# Reshaping a nanobody against a phage protein

The target is a phage protein from bacteria: MTETEVFKFEKIQSQIDGIYKEIGLLSRKSPNDAVNKFKLKFINQLLIDANGLLTEDYKPLQGFDSFDDDDLPTNSDVTMIFEQYLNCLEKLRSDNITTKDYEHGWFWIVDGEASSIKTIKPKKLNIK

The starting nanobody, numbered sequentially along its chain: QWQLVESGGGLVQAGGSLRLSCTASGFTFSNTFFGWYRQTAGNEREWVAFIFISGIAIYADSVKGRFTISRDNAKNTVYLQMNSLKPEDTAVYYCAAEALDVSDGGITFQYYWGQGTPVTVSS

Predicted starting complex, target first:
């Protein structure tokens, strides 16, 4: 990955994780309520952005880019799809991070080399 | 005990149709997401179709317009209607389920797979 792609990845992953947690709480209270049209527009933009990062073998659903504008996904529908995308984003991150001999912590691999961009250790994934 | 049982596979000529069924038991059907996947020898499983709790259905590009996923909550059954079949549709077809669990104060998904039903499309 390039440095620009790493920063874009971190922004998108953080935004998806934030919405996942918010909609996840709504899924506990109102699992079958449809998300409103303004939330759906933002959710769809995040899905499009994530599909742009998750090329090749990382993409969870080949042929799915976003919900249709006329779709009425529920809170639980969005929570489920975002969980799949978060798992795939974590796989991509985990494949592109490493340790350094003389420093504590984990770092992004940028242009084939360990960089100064810090991240957390790989997460354990629940693989389908 | 959770179970997913696929049926309806078999041998069909190109251009023909098959309807796959997946009967689910041992869980709450209305809180469960279902999908169909397929696998050829030596390859990873490929996503085919998915049906949301809302009833929204999504499809892989390779099957759009030919396959239809549906669900019957009263029968605890998911269907895959496969029309205009091609030799490249030859695979073992798996039903998958993702059950939403909110009982522990959080949100978790439990994942289940069927045994698979083989489909062969002859040229």
């Amino acid at each position: 990955m390039t440095e620009t792609e790493v920063f874009k990845f971190e922004k998108i992953q953080s935004q998806i994780d934030g919405i996942y947690k918010e909609i996840g709480l709504l899924s506990r209270k109102s699992p079958n309520d449809a998300v409103n049209k303004f939330k759906l527009k933002f959710i769809n933009q995040l899905l499009i952005d994530a599909n742009g990062l998750l090329t090749e073998d990382y993409k969870p659903l080949q042929g799915f880019d976003s919900f249709d504008d006329d779709d009425l996904p529920t809170n639980s529908d969005v929570t489920m799809i975002f969980e799949q995308y978060l798992n795939c984003l974590e796989k991509l991150r985990s494949d592109n991070i490493t340790t350094k001999d003389y420093e504590h912590g984990w770092f992004w691999i940028v242009d084939g080399e360990a960089s100064s961009i810090k991240t957390i250790k790989p997460k354990k994934l629940n693989i389908k | 005990q959770w179970q997913l049982v696929e049926s309806g596979g078999g041998l069909v000529q190109a251009g023909g149709s098959l309807r796959l069924s997946c009967t689910a038991s041992g869980f709450t059907f209305s809180n469960t997401f279902f999908g169909w996947y397929r696998q050829t020898a030596g390859n990873e499983r490929e996503w085919v179709a998915f049906i949301f709790i809302s009833g929204i259905a999504i499809y892989a590009d390779s099957v759009k317009g030919r396959f239809t996923i549906s669900r019957d909550n009263a029968k605890n059954t998911v269907y895959l209607q496969m029309n205009s079949l091609k030799p490249e549709d030859t695979a073992v077809y798996y039903c998958a389920a993702e059950a939403l669990d909110v009982s522990d104060g959080g949100i978790t998904f439990q994942y289940y797979w069927g045994q698979g039903t083989p489909v062969t499309v002859s040229s």

All structures here are computer models, and every binding outcome is predicted from them rather than measured.

## CDR2, CDR3 and the surface around target M80

The first variant changes I to M at position 58 in CDR2 and F to Y at position 109 in CDR3. Computed binding drops sharply. In the starting binder, I58 rests against target F64, while F109 covers target T79, M80 and E83. The mutations bring a more flexible chain and an extra hydroxyl, but the variant cannot be placed reliably on the target, so their contacts are unknown.

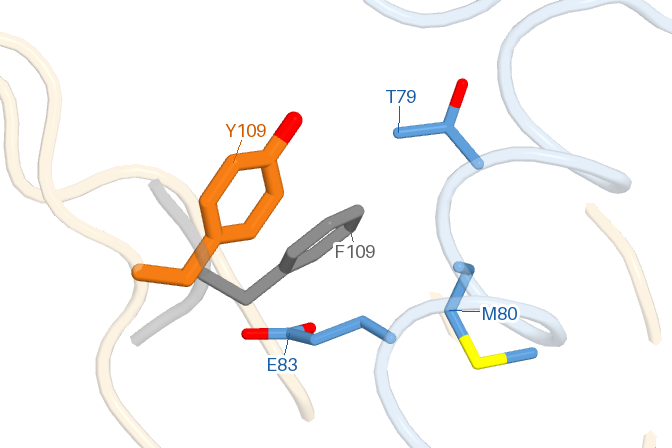
F to Y at position 109, overlaid on the earlier pose, with the old side chain gray, the new one orange and target T79, M80 and E83 blue. Dashes in these pictures mark polar contacts in a single prediction; the discussion ignores those that don't recur across predictions.

With F to R at position 52 in CDR2 and Y to W at position 111 in CDR3, computed binding again falls a long way. Binder F52 lies among target F67, D77, M80 and I81, a mostly oily patch that may accommodate arginine poorly. Binder Y111 hydrogen-bonds to target E83 and leans on K128, and tryptophan lacks its hydroxyl. No dependable pose emerges to test either explanation.

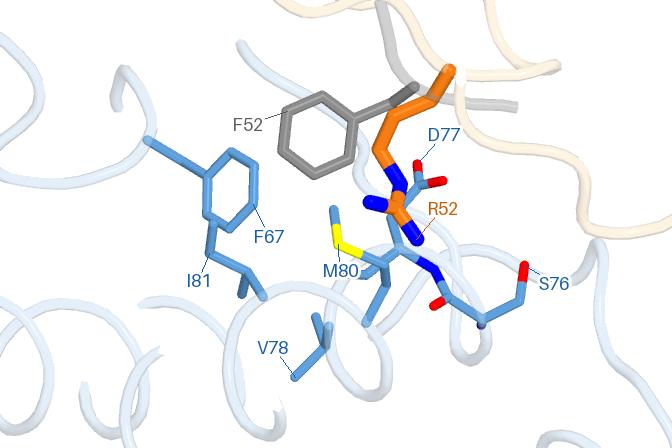
F to R at position 52, overlaid on the earlier pose near target F67, D77, M80 and I81.

Changing F to W at position 52 and Y to K at position 111 also sends computed binding far down. Tryptophan keeps position 52 aromatic but may be too bulky there. Lysine could in principle pair with target E83, though target K128 might repel it. The modeled complex is too uncertain to say.

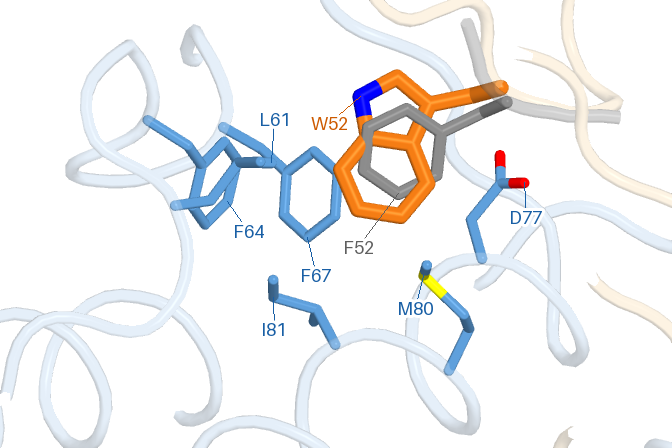
F to W at position 52, among target L61, F64, F67, D77, M80 and I81.

Next come F to H at position 52 and Y to R at position 111, and computed binding plunges. Histidine offers the oily patch a more polar ring, and arginine brings positive charge toward target K128. Either could be unfavorable, but the new contacts are unresolved.

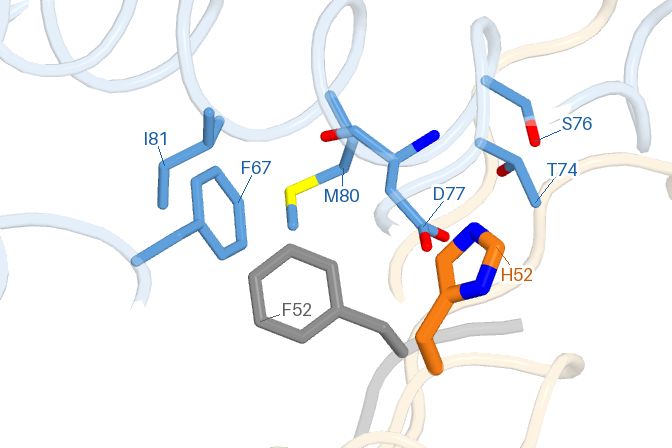
F to H at position 52, overlaid on the earlier pose near target F67, D77, M80 and I81.

Pairing I to R at position 53 in CDR2 with F to Y at position 109 lowers computed binding. Binder Y109 keeps the old ring's packing and adds hydrogen bonds to target T79 and the M80 backbone. Binder R53 bonds to target S76, but the backbone hydrogen bond from position 53 to target D77 disappears. The new bonds may not repay that loss, or the cost of pulling polar groups out of water.

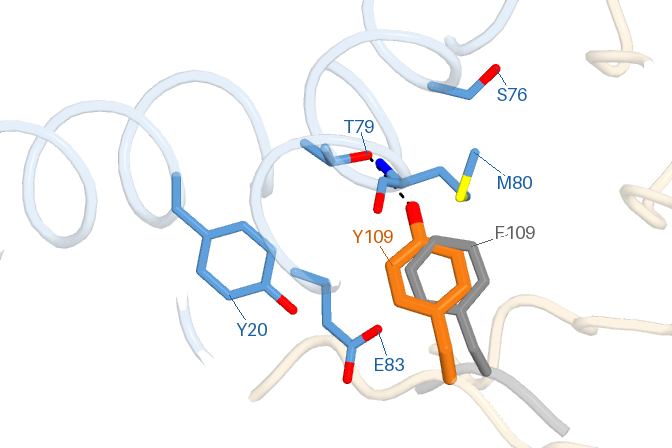
F to Y at position 109, beside target T79, M80 and E83.

After F to I at position 52 and I to Y at position 107 in CDR3, computed binding is far lower. Binder I107 originally nestles against target G24 and R28, where tyrosine would need more room. Isoleucine at 52 stays hydrophobic but branches close to the backbone. Shape could be the trouble at either site, though there is no trustworthy pose to inspect.

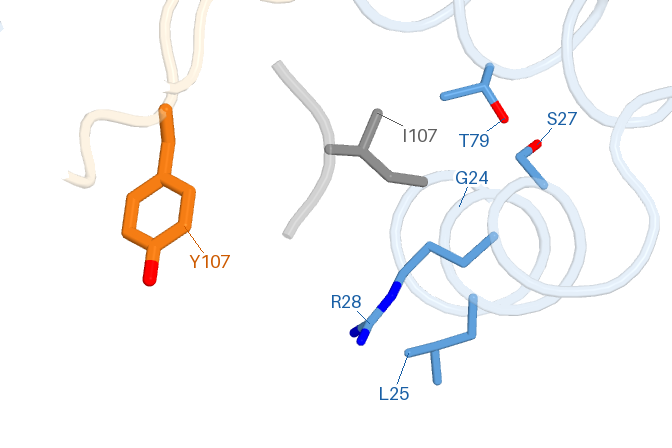
I to Y at position 107, overlaid on the earlier pose near target G24, L25, S27 and R28.

A variant with F to W at position 52 and F to L at position 109 takes computed binding steeply down. It enlarges one side chain touching target M80 and shrinks another, and the binder finds no convincing placement. Both tryptophan variants at 52 fare badly, which hints at crowding.

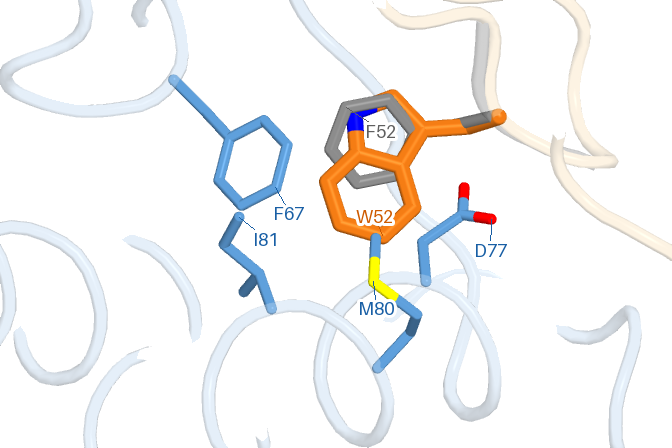
F to W at position 52, overlaid on the earlier pose near target F67, D77, M80 and I81.

Mutating F to V at position 33 in CDR1 and Y to D at position 111 leaves computed binding about level. Valine still touches target M80 but no longer reaches S76 or D77. Binder D111 gives up the hydrogen bond to target E83 for a salt bridge with K128, and hydrogen bonds appear elsewhere to target N32, Y20 and E83. Polar gains may offset the lost packing. The starting design is still the running best.

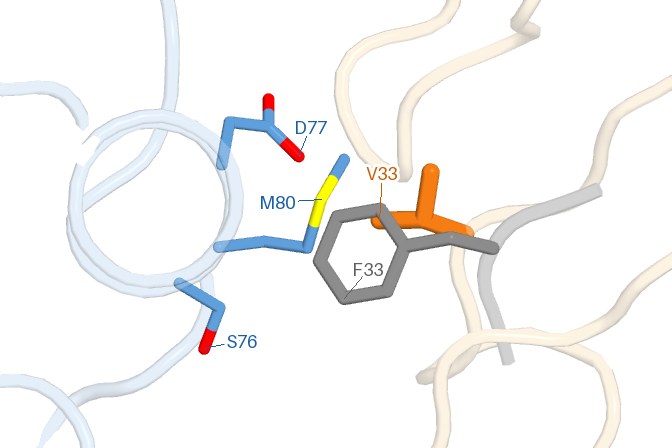
F to V at position 33, facing target S76, D77 and M80.

With F to L at position 52 and F to L at position 109, computed binding goes up. Binder L52 holds on to target F67 and D77 while releasing M80 and I81. Binder L109 stays against target M80 and E83, and its backbone bonds to N126. Nearby, binder E98 no longer sits close to the like charge of target E83, although binder Y111 loses its bond to that residue.

This variant differs from the W52 and L109 combination only at position 52, so leucine is clearly favored over tryptophan there, probably for its size. Both leucines enter the running best.

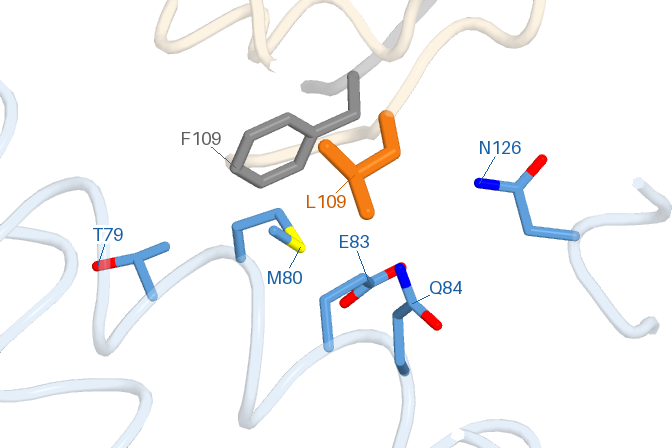
F to L at position 109, with target T79, M80, E83, Q84 and N126.

## The loops facing target D77 and R28

Changing S to A at position 54 in CDR2 and E to D at position 98 in CDR3 brings computed binding down. Binder S54 grips target D77 through both backbone and hydroxyl, and alanine keeps only the backbone bond. The shorter acid at 98 loses a hydrogen bond to target Q84 and lies near the negative charge of E83. Both mutations plausibly contribute, and neither is kept.

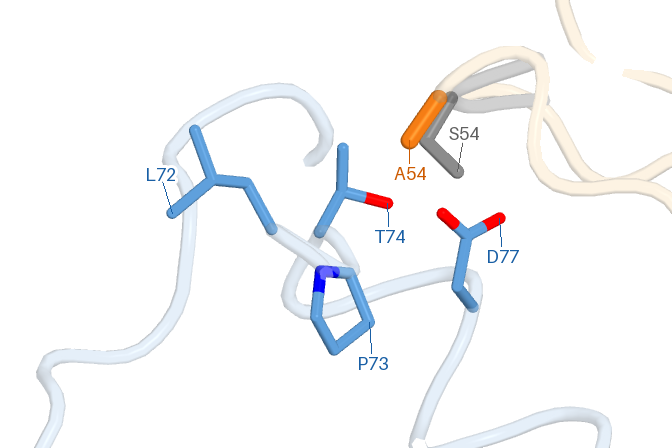
S to A at position 54, near target L72, P73, T74 and D77.

The next variant combines L to F at position 52 with V to I at position 102 in CDR3, and computed binding declines. The restored ring adds contact with target F64, M80 and I81, while isoleucine reaches target S27 as well as R28. Elsewhere, binder D61, Y111 and W113 lose contact with target G63, N126 and K128, respectively. Extra local bulk may come at the expense of the wider fit.

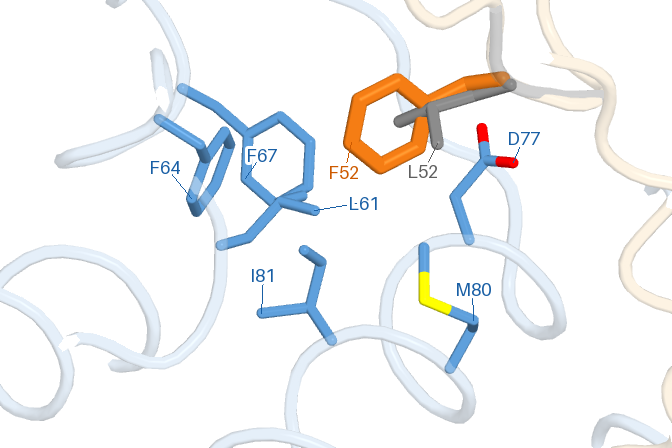
L to F at position 52, among target F64, F67, D77, M80 and I81.

Introducing S to Y at position 30 in CDR1 and S to D at position 54 causes a large fall in computed binding. Binder S30 only grazes target N32, whereas S54 bonds directly to target D77. Setting one acid against another is a likely problem, but without a reliable pose the tyrosine cannot be ruled out.

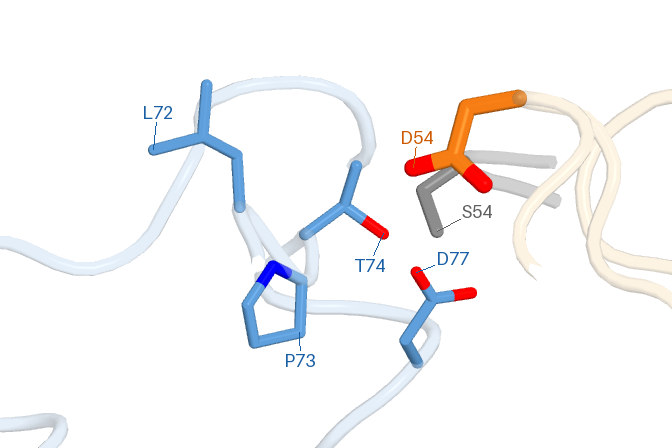
S to D at position 54, overlaid on the earlier pose near target L72, P73, T74 and D77.

For I to K at position 53 together with Y to E at position 111, computed binding goes down. Binder K53 retains the backbone bond to target D77 and adds packing and a hydrogen bond at S76. Binder E111 forms a salt bridge with target K128 but loses tyrosine's contact with N126. These mostly attractive contacts do not explain the decline, and the double-leucine design remains the running best.

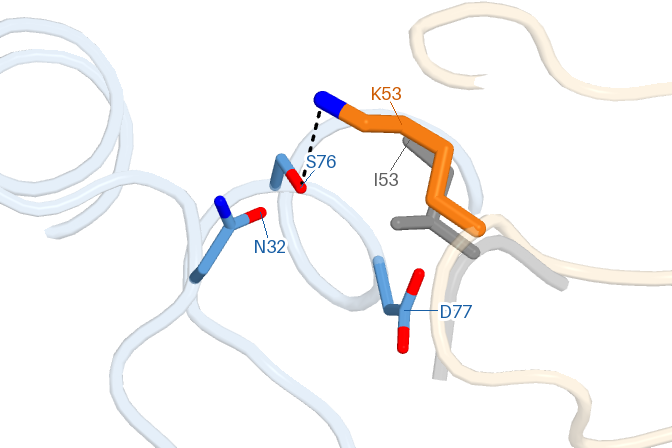
I to K at position 53, beside target N32, S76 and D77.

Changing N to L at position 31 in CDR1 and V to Y at position 102 raises computed binding. Binder N31 has no steady partner, and leucine merely brushes target N32. Tyrosine preserves valine's packing against target R28 and adds a hydrogen bond to S27, although the backbone of binder S103 lets go of R28. A ring with a polar tip seems suited to this polar stretch of helix, but its effect is not isolated. Both mutations carry forward.

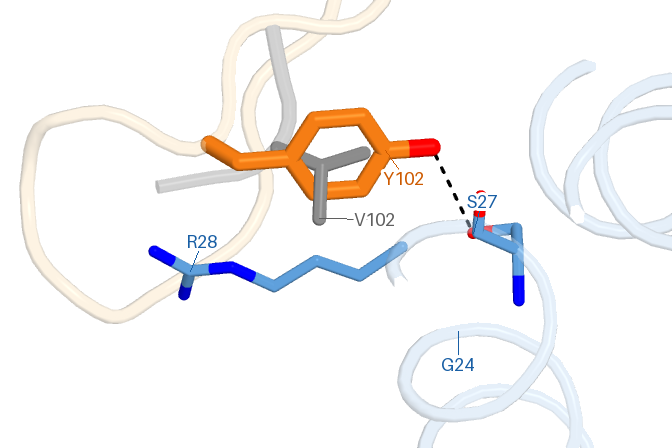
V to Y at position 102, alongside target G24, S27 and R28.

## CDR1 and CDR2 around target S76

With F to H at position 33 and Y to T at position 111, computed binding climbs. Histidine covers target S76, D77 and M80 as phenylalanine does, and also hydrogen-bonds to the side chain and backbone of S76. Threonine has only a glancing contact with target K128, where tyrosine lay against it. Binder F50 and E98 gain packing on target M80, and binder I53 on target S76.

A polar ring may suit position 33 because it adds bonding while retaining the reach that valine lacks. The pair joins the running best.

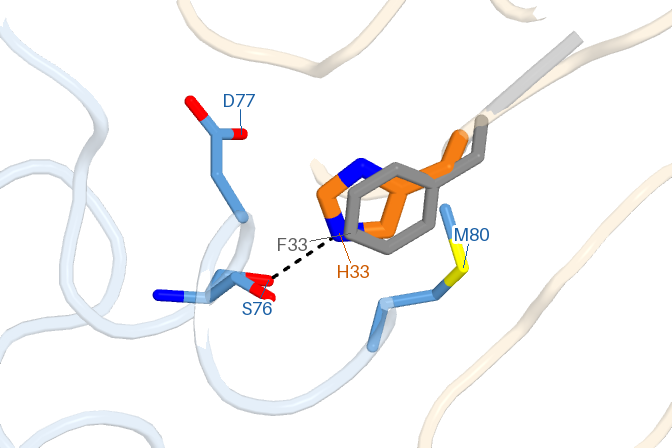
F to H at position 33, facing target S76, D77 and M80.

Swapping H to F at position 33 and I to L at position 53 reduces computed binding. Phenylalanine touches the same neighbors but cannot make histidine's bonds to target S76. Leucine keeps the backbone bond to target D77 yet loses isoleucine's contacts with P31 and S76. This fits a useful role for binder H33, though the two losses cannot be separated.

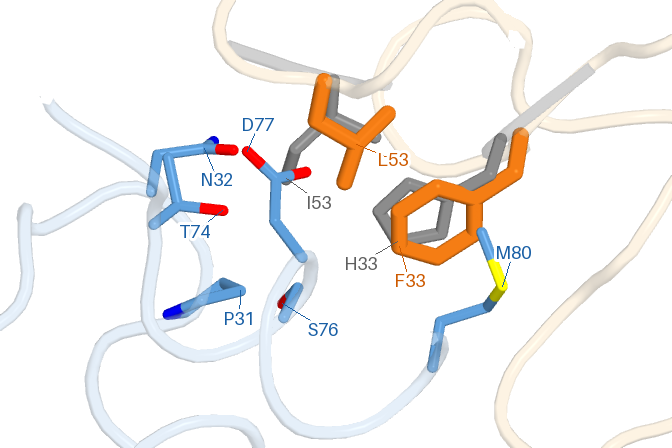
H to F at position 33 and I to L at position 53, with target P31, S76, D77 and M80.

When the binder takes S to R at position 54 and T to R at position 111, computed binding falls. Its R54 lies against target T74 and abandons serine's bonds to D77, while its R111 reaches away from target K128 to bond with Q84. Binder H33 also switches its hydrogen bonding from target S76 to D77. Disturbing this network probably costs more than the new contacts return, and the running best stands.

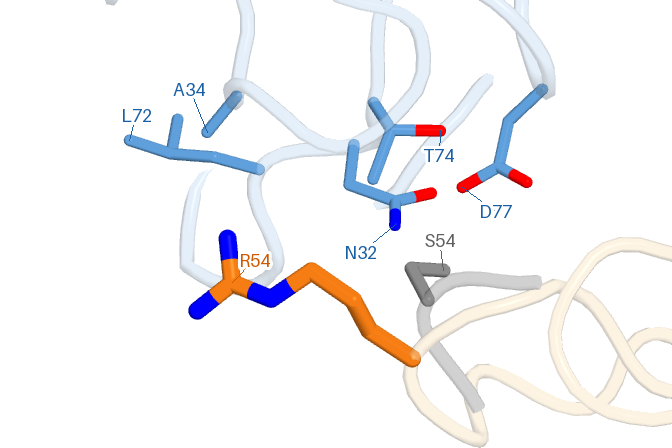
S to R at position 54, near target N32, L72, T74 and D77.

## CDR3 along the helix bearing target G24

Mutating L to W at position 100 and I to F at position 107, both in CDR3, moves computed binding down. Binder L100 sits on target S76 and T79, and tryptophan trades S76 for S27. Phenylalanine at 107 meets target L25 and R28, giving up isoleucine's packing on Y20 and G24 and its backbone bond to Y20. Binder Y102 also loses its hold on target S27. The larger rings appear to displace the loop, and neither is kept.

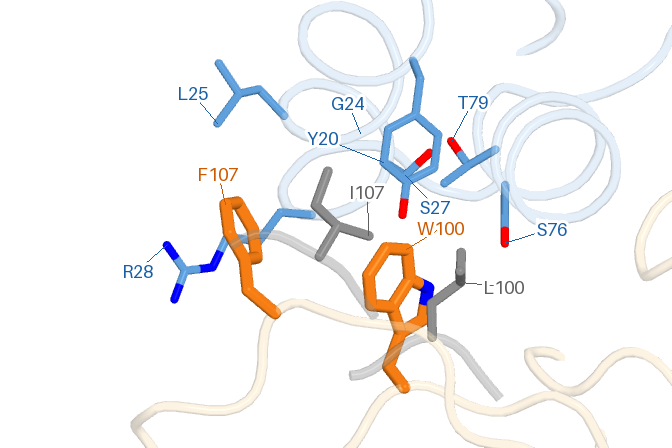
L to W at position 100 and I to F at position 107, with target Y20, G24, L25, S27, R28, S76 and T79.

## The whole interface

The best design overall carries L31, H33, L52, Y102, L109 and T111, and its computed binding is far above that of the starting nanobody.

Its sequence is: QWQLVESGGGLVQAGGSLRLSCTASGFTFSLTHFGWYRQTAGNEREWVAFILISGIAIYADSVKGRFTISRDNAKNTVYLQMNSLKPEDTAVYYCAAEALDYSDGGITLQTYWGQGTPVTVSS

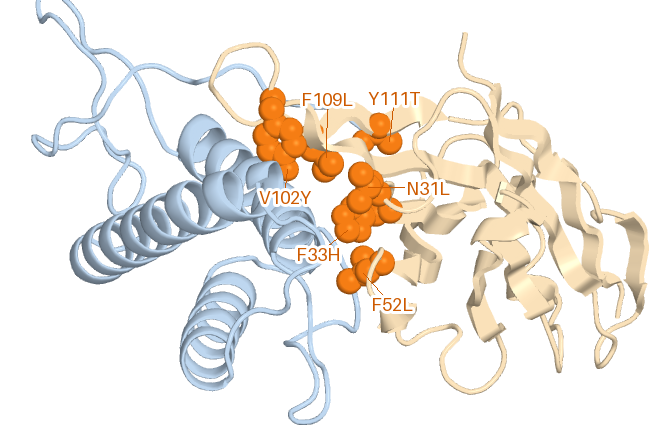
The final complex, with the target pale blue, the binder pale orange and side chains that differ from the start as orange spheres.

The predictions favor moderately sized hydrophobic side chains at the center: binder L52 against target F67 and D77, and binder L109 against target M80 and E83. Beside them, they favor a polar ring at 33 for target S76, isoleucine at 53 for target P31 and S76, and a small hydrogen-bond donor, serine, at 54 for target D77.

Along CDR3, the preferred combination is aliphatic side chains at 100 and 107 with tyrosine at 102, facing target S27 and R28. The framework contributes too, with binder W47 on target L61 and binder Y37 and W113 on target K128, which also pairs with binder E98. Since the mutations arrive in pairs, most of these preferences belong to combinations.

The models argue against tryptophan at 52, and more tentatively against polar residues or isoleucine there. They also discourage charge at 53 or 54, tyrosine at 109, and aromatic bulk at 100 and 107. Above all, they favor side chains that fit without disturbing the hydrogen bonds around target S76 and D77.